A phenylalanine on a helix of the target, a CRISPR-associated protein from Thermonema, sat at the heart of this site, with tyrosines nearby and an arginine-bearing stretch of sheet to one side. The binder was a helical minibinder of 83 residues.

Target: MSGQVYKKCLINLSNHPFEGWGEAQKQAAIREFGAVEDLPFPEIPPQWGIEEVNRLAEEMTQQIVERQPLALHLAGEFTFCYQLVKRLEAAGIRCVVATSRRMVQQLADNRKEVRFEFVRFRDYYSLK

Starting binder: DEEYYDELVQQLLQAMQEFIEGDMDLEEVYEIFERVMKQLNLEIIEEILAFFEMMIESYDDEELDELYEAMQELFEELMEEQQ

This is the structural model for those sequences.
Amino acid sequence: MSGQVYKKCLINLSNHPFEGWGEAQKQAAIREFGAVEDLPFPEIPPQWGIEEVNRLAEEMTQQIVERQPLALHLAGEFTFCYQLVKRLEAAGIRCVVATSRRMVQQLADNRKEVRFEFVRFRDYYSLK
Amino acid sequence: DEEYYDELVQQLLQAMQEFIEGDMDLEEVYEIFERVMKQLNLEIIEEILAFFEMMIESYDDEELDELYEAMQELFEELMEEQQ
């Protein structure tokens, strides 16, 4: 019953809920996509083969296509993400991933701290 | 056919996943890459490399960078063999 819930949104399919994103990433997502809605990343058991992965990717594709998002932010288990991106892009759904730059900061006592600075949402290539 | 290549791609991607989880070392992953990539066409290998490059940003892992470079070197060898 969500025919009126079409909105400008990014669906976040990852293990990092929007609330926990850094401020720059949140602002970039709001600026480009309007809003962000979390979708829990599914468990991908290590014993699954391609048939199980494909079945889940098909189910998730149908679910996402029905929601008609502006784009999908996708990061997680490699075998599932690969199969999902192929299906979503074939269905016309834009897929992106947040990128960051490694920053090294000097600390006292010859220690260094590495932190990551959000850069952009990068489009996946169409996979076939 | 694409279903056949999908199974081979699954093996490569599963090996990458096991590597980042610490269940497989670099030498083991490279052996799988060497065996499986020879069975794929170059176009599919390029797609996997592009996918891997995009995903390594999410994991902040220098060992993944080494694996990616090793995969690129293997790809270059395969291109030379097919010319």

All structures and binding effects here were model predictions, and experiments might show otherwise. Substitutions were always in the binder, and three-letter names denote target residues unless marked otherwise. Each variant was compared with the baseline, the best design up to then.

## Position 51

Phenylalanine 51 to asparagine replaced a ring on binder helix 3 that lay against Phe78, Cys81, Tyr82 and Tyr124. Predicted binding went down sharply. No reliable pose emerged, probably because a small polar amide could not fill this largely aromatic pocket.

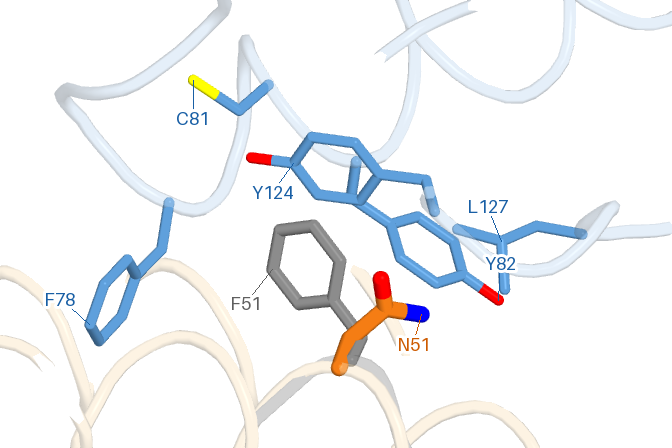
Phenylalanine 51 (gray) to asparagine (orange), overlaid on the earlier pose, with target Phe78, Cys81, Tyr82 and Tyr124 in blue. Only one of the repeated predictions is pictured each time, with dashes for its possible hydrogen bonds; the text goes by what most predictions agree on, which may be fewer bonds.

## Positions 13, 50 and 59

Leucine 13 to alanine came with alanine 50 to glutamate and tyrosine 59 to phenylalanine. The leucine, on helix 1, had touched Phe78, Thr79 and Tyr82; the alanine, Tyr125; the tyrosine, Phe78. With these applied, expected binding was greatly reduced. The complex could not be placed confidently. A cavity at 13 was plausible, though not isolated.

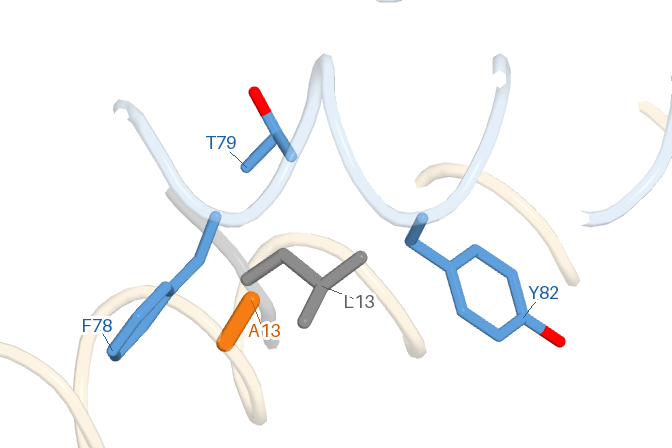
Leucine 13 to alanine beside Phe78, Thr79 and Tyr82.

## Position 13

Leucine 13 to valine shortened that same side chain against Phe78, Thr79 and Tyr82. Here modelled binding got much worse. The docking was uncertain, suggesting that this baseline needed leucine's reach.

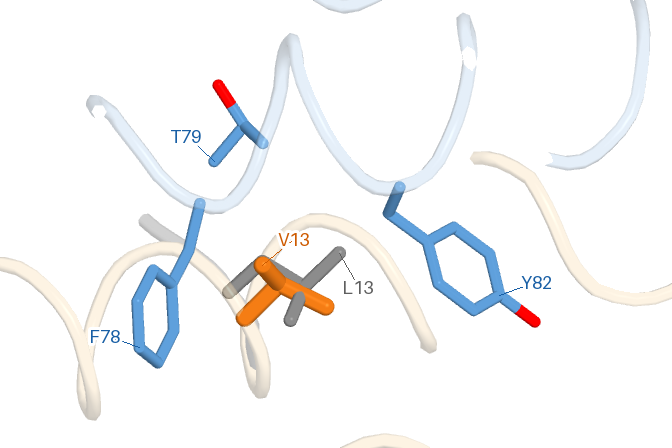
Leucine 13 to valine beside Phe78, Thr79 and Tyr82.

## Positions 7, 17 and 50

Glutamate 7 to phenylalanine, glutamine 17 to phenylalanine and alanine 50 to valine came together. The glutamate had grazed Ile50, the alanine met Tyr125, and the glutamine lay on Glu77 while hydrogen-bonding to Phe78's backbone. Predicted binding afterwards: far weaker. No dependable pose remained. Phenylalanine could not make that hydrogen bond, one possible cause among several.

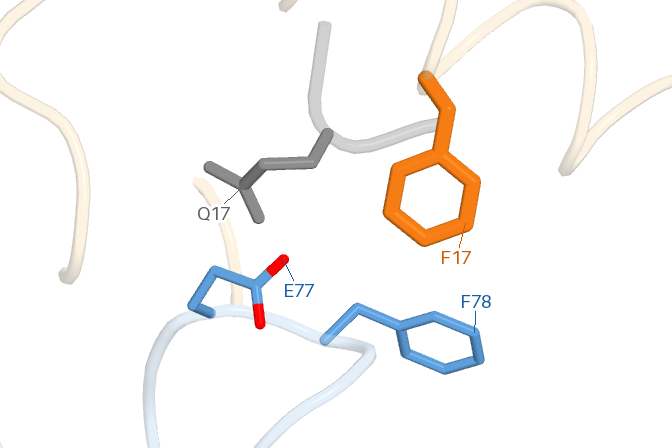
Glutamine 17 to phenylalanine near Glu77 and Phe78.

## Position 10

Glutamine 10 to phenylalanine altered a helix 1 residue resting on Ile50 and Thr79. The computed consequence was greatly strengthened binding, and this became the baseline. The ring kept both neighbours and added Gly49 and Val53, apparently covering a nonpolar patch better than the amide had.

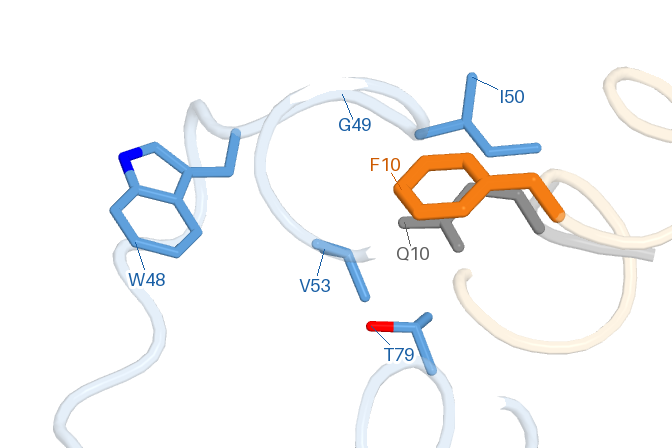
Glutamine 10 to phenylalanine among Gly49, Ile50, Val53 and Thr79.

## Position 57

Glutamate 57 to alanine removed helix 3's salt bridge to Arg122. Predicted binding essentially stayed put, as did the baseline. The alanine touched Thr99 instead. Perhaps the ion pair contributed little because water solvated both charges nearly as well.

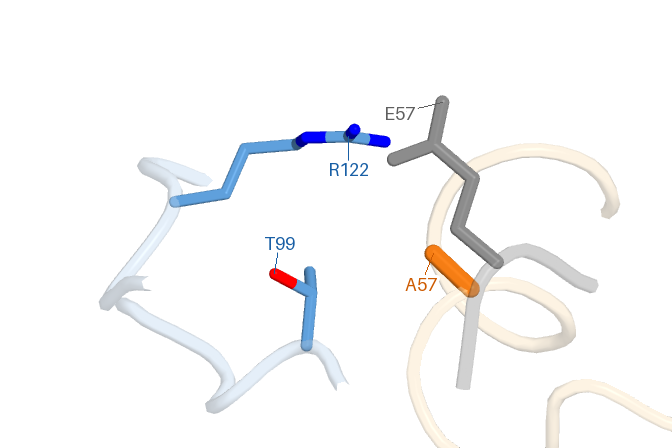
Glutamate 57 to alanine near Thr99 and Arg122.

## Positions 13, 54 and 60

Leucine 13 to valine was combined with methionine 54 to valine and aspartate 60 to asparagine. In this baseline the leucine touched Thr79 and Tyr82, the methionine touched Arg122, Tyr124 and Tyr125, and the aspartate, in a loop, skimmed Arg102. With these applied, expected binding was enhanced, and all three were carried forward.

Valine 13 also reached Phe78, while valine 54 gave up Tyr125. The asparagine hydrogen-bonded to Ser100's side chain and backbone and lay against Arg102 and Phe116. Elsewhere, binder Glu53 gained a salt bridge to Arg122, and binder Glu47 lost a hydrogen bond to Lys128's backbone. Credit could not be divided, but the new phenylalanine 10 may have made the shorter valine 13 tolerable.

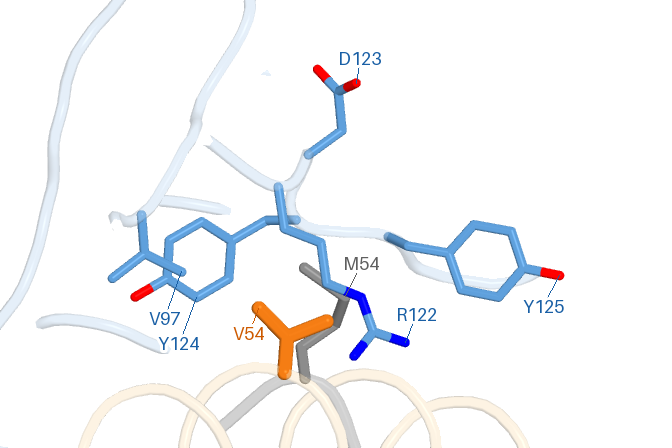
Methionine 54 to valine near Arg122, Tyr124 and Tyr125.

## Positions 10, 46 and 59

Phenylalanine 10 to glutamine took the ring off Gly49, Ile50, Val53 and Thr79. It came with glutamate 46 to isoleucine, at a fringe contact with Leu127, and tyrosine 59 to phenylalanine, against Phe78. This time modelled binding got much worse. No pose was convincing, as when glutamine 10 and valine 13 had last coincided.

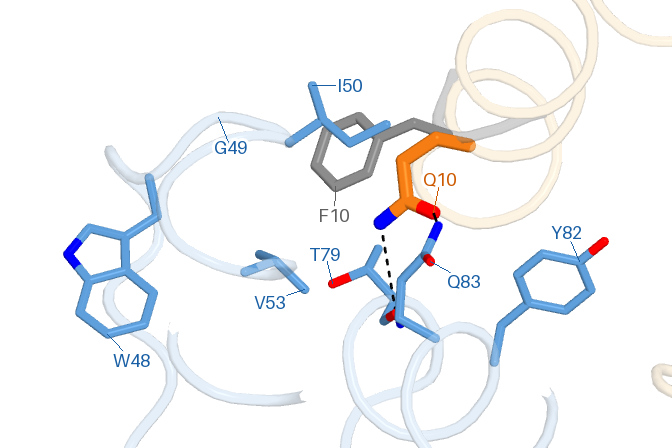
Phenylalanine 10 to glutamine near Gly49, Ile50, Val53 and Thr79.

## Position 14

Glutamine 14 to glutamate charged a helix 1 residue lying on Thr79. Predicted binding afterwards: reduced. The glutamate only brushed Pro46, Trp48 and Thr79, and the salt bridges from binder Glu53 to Arg122 and binder Glu62 to Arg102 disappeared. A carboxylate probably suited these uncharged surroundings poorly.

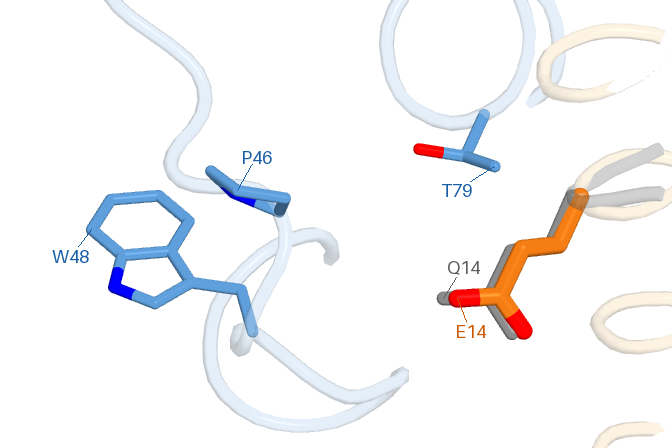
Glutamine 14 to glutamate near Pro46, Trp48 and Thr79.

## Positions 10, 46 and 47

Phenylalanine 10 to tryptophan enlarged the ring on the Ile50 patch, alongside glutamate 46 to glutamine and glutamate 47 to glycine, which had grazed Leu127 and Tyr82 respectively. The computed consequence was weakened binding.

Tryptophan kept the same neighbours, while 46 and 47 made no lasting contact. Binder Phe52 reached Phe78 and binder Val54 reached Val97, but the salt bridge from 53 and the bond from 60 to Ser100's backbone were lost. The larger ring may have shifted the binder, or glycine may have loosened helix 3.

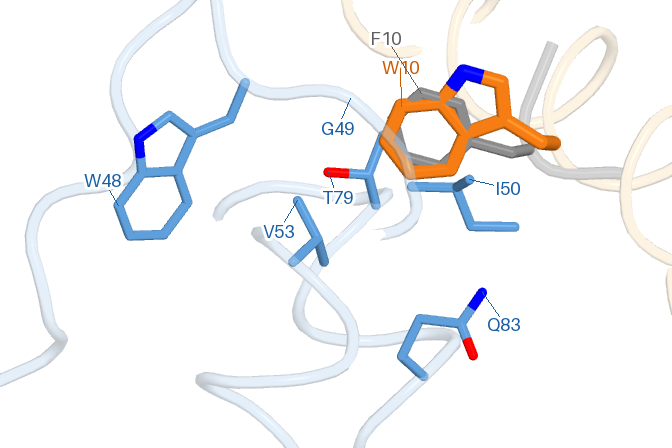
Phenylalanine 10 to tryptophan among Gly49, Ile50, Val53 and Thr79.

## Positions 10, 47 and 59

Phenylalanine 10 to leucine, on the Ile50 patch, accompanied glutamate 47 to valine, at the edge of Tyr82, and tyrosine 59 to tryptophan, against Phe78. Predicted binding went down steeply. With no trustworthy pose, leucine underfilling the patch and tryptophan crowding Phe78 both remained conjectures.

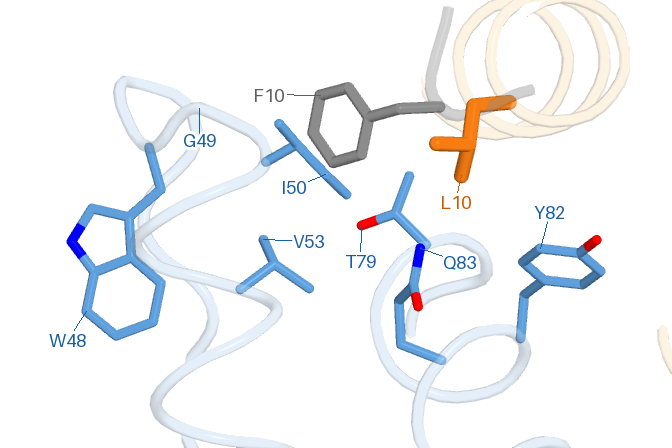
Phenylalanine 10 to leucine near Gly49, Ile50, Val53 and Thr79.

## Position 59

Tyrosine 59 to serine removed a ring that leaned on Phe78. With this applied, expected binding was roughly maintained, and the baseline stood. Serine made no persistent contact, so the ring seemed dispensable, perhaps because other binder residues already covered Phe78.

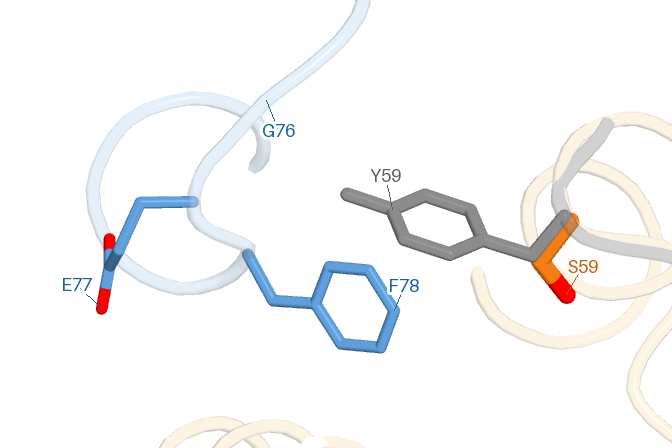
Tyrosine 59 to serine near Gly76, Glu77 and Phe78.

## Positions 10, 13 and 48

Phenylalanine 10 to histidine, on the Ile50 patch, came with valine 13 to tyrosine, against Phe78, Thr79 and Tyr82, and isoleucine 48 to methionine, marginally touching Tyr82. Here modelled binding got far worse.

Histidine lost Gly49 and Val53, tyrosine kept valine's neighbours, and methionine made no stable contact. Binder Phe51 reached Val85, but the bonds from 60 to Ser100 and the salt bridge from 53 vanished. Poorer coverage at 10 or crowding at 13 could have been responsible.

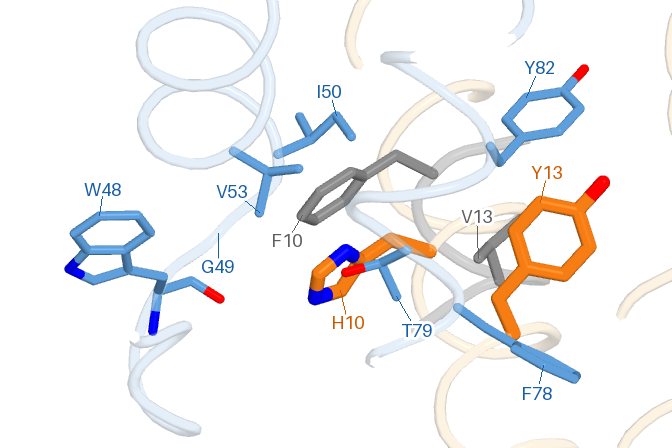
Phenylalanine 10 to histidine and valine 13 to tyrosine near Ile50, Phe78, Thr79 and Tyr82.

## Position 57 again

Glutamate 57 to asparagine neutralized a residue touching Thr99 and paired with Arg122. Predicted binding afterwards: about unchanged, leaving the baseline in place. Asparagine kept Thr99 and hydrogen-bonded to Ser100's backbone, while binder Glu53 lost its salt bridge and binder Val54 left Arg122. Again the charge at 57 looked optional.

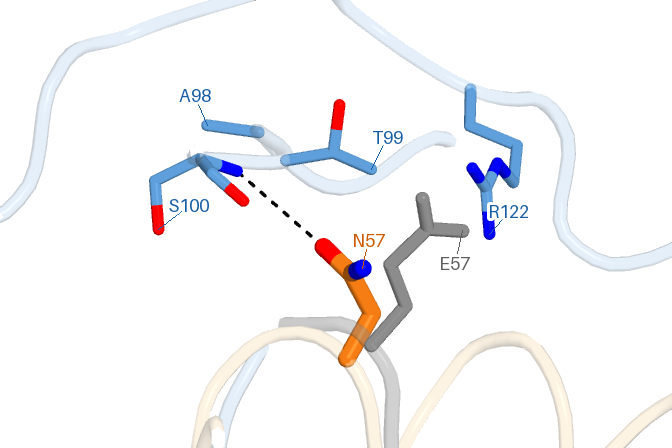
Glutamate 57 to asparagine near Thr99, Ser100 and Arg122.

## Positions 51, 55 and 62

Phenylalanine 51 to histidine, methionine 55 to lysine and glutamate 62 to glutamine were combined. The phenylalanine had touched Cys81, Tyr82 and Tyr124; the methionine, Phe78, Cys81 and Tyr124; the glutamate, on helix 4, had paired with Arg102. The computed consequence was severely weakened binding. No credible pose survived, plausibly because polar and charged groups entered a hydrophobic pocket.

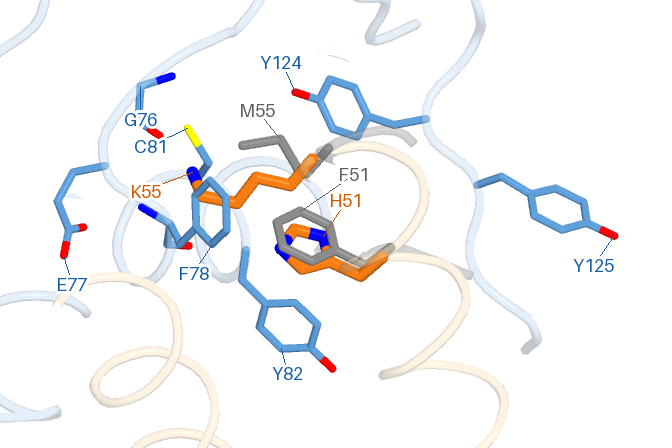
Phenylalanine 51 to histidine and methionine 55 to lysine, overlaid on the earlier pose near Phe78, Cys81, Tyr82 and Tyr124.

## Position 50

Alanine 50 to serine added a hydroxyl where the binder just brushed Tyr125. Predicted binding stayed about level, and alanine was retained. Serine held no contact, and binder Glu62 lost its salt bridge to Arg102, suggesting that neither interaction mattered much.

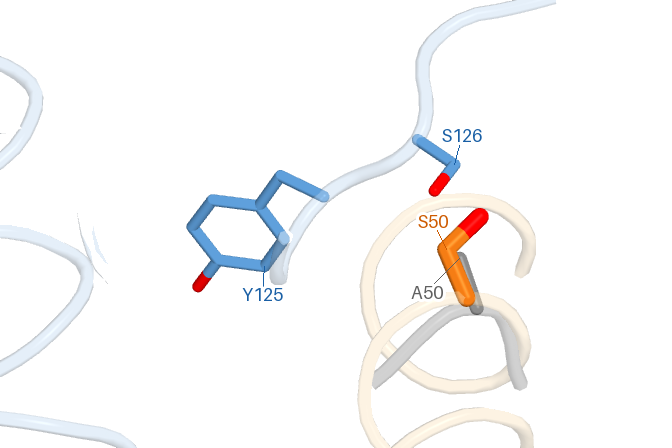
Alanine 50 to serine near Tyr125 and Ser126.

## Position 55

Methionine 55 to phenylalanine replaced a flexible chain lying among Phe78, Cys81 and Tyr124. With this applied, expected binding was reduced. The ring kept both aromatic neighbours but lost Cys81, and may have been too bulky to settle in.

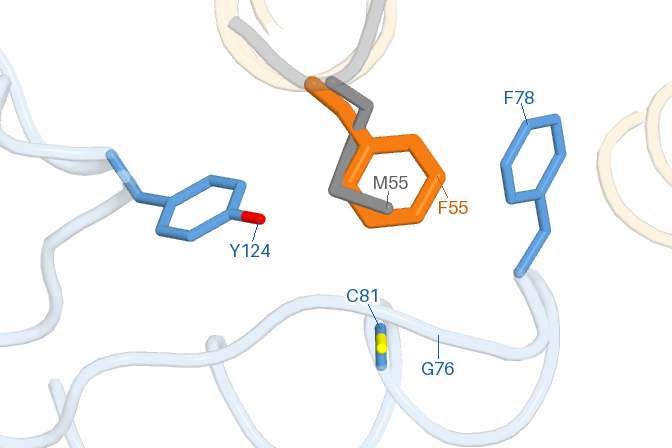
Methionine 55 to phenylalanine near Phe78, Cys81 and Tyr124.

## Positions 20, 47 and 55

Isoleucine 20 to phenylalanine, against Phe78, came with glutamate 47 to arginine, grazing Tyr82, and methionine 55 to isoleucine, among Phe78, Cys81 and Tyr124. This time modelled binding got better, and all three were kept.

The new ring stayed on Phe78, arginine remained marginal, and isoleucine touched only Phe78, so Cys81 contact at 55 was apparently not essential. Binder Gln17 now also rested on Phe78, and binder Glu53 on Arg122. Closer packing around Phe78 might explain the gain, but no substitution was isolated.

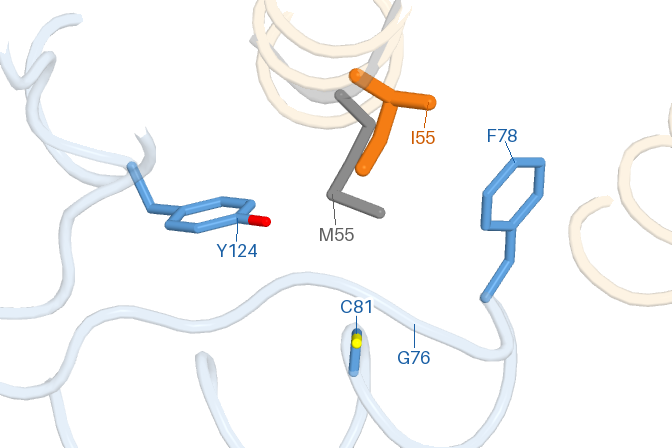
Methionine 55 to isoleucine near Phe78, Cys81 and Tyr124.

## What the target wants

That last variant was the best overall, with a confidently modelled interface and far better predicted binding than the start.

Final binder: DEEYYDELVFQLVQAMQEFFEGDMDLEEVYEIFERVMKQLNLEIIERILAFFEVIIESYNDEELDELYEAMQELFEELMEEQQ

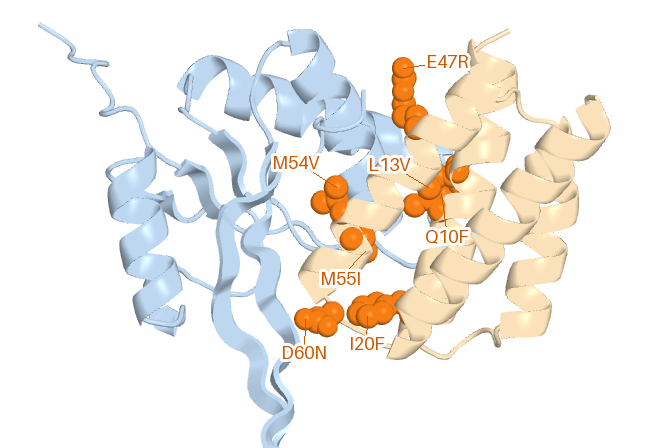
The final complex, target pale blue and binder pale orange, with side chains differing from the start as orange spheres.

The predictions favored a hydrophobic core anchored by phenylalanine at binder position 10, over Ile50 and Val53, and at 51, against Cys81, Tyr82 and Tyr124. Around Phe78, the best design had an aliphatic residue at 13, phenylalanine at 20 and isoleucine at 55, although valine at 13 fared well only in designs with phenylalanine 10. Neutral amides supplied the polar fit: glutamine 14 on Thr79, glutamine 17 at Phe78's backbone and, less certainly, asparagine 60 at Ser100.

Positions 50, 57 and 59 accepted small side chains, and the salt bridges to Arg102 and Arg122 appeared secondary. The predictions argued against a polar residue at 10 or 51, a negative charge at 14, a phenylalanine at 55, and shortening 13 without support elsewhere.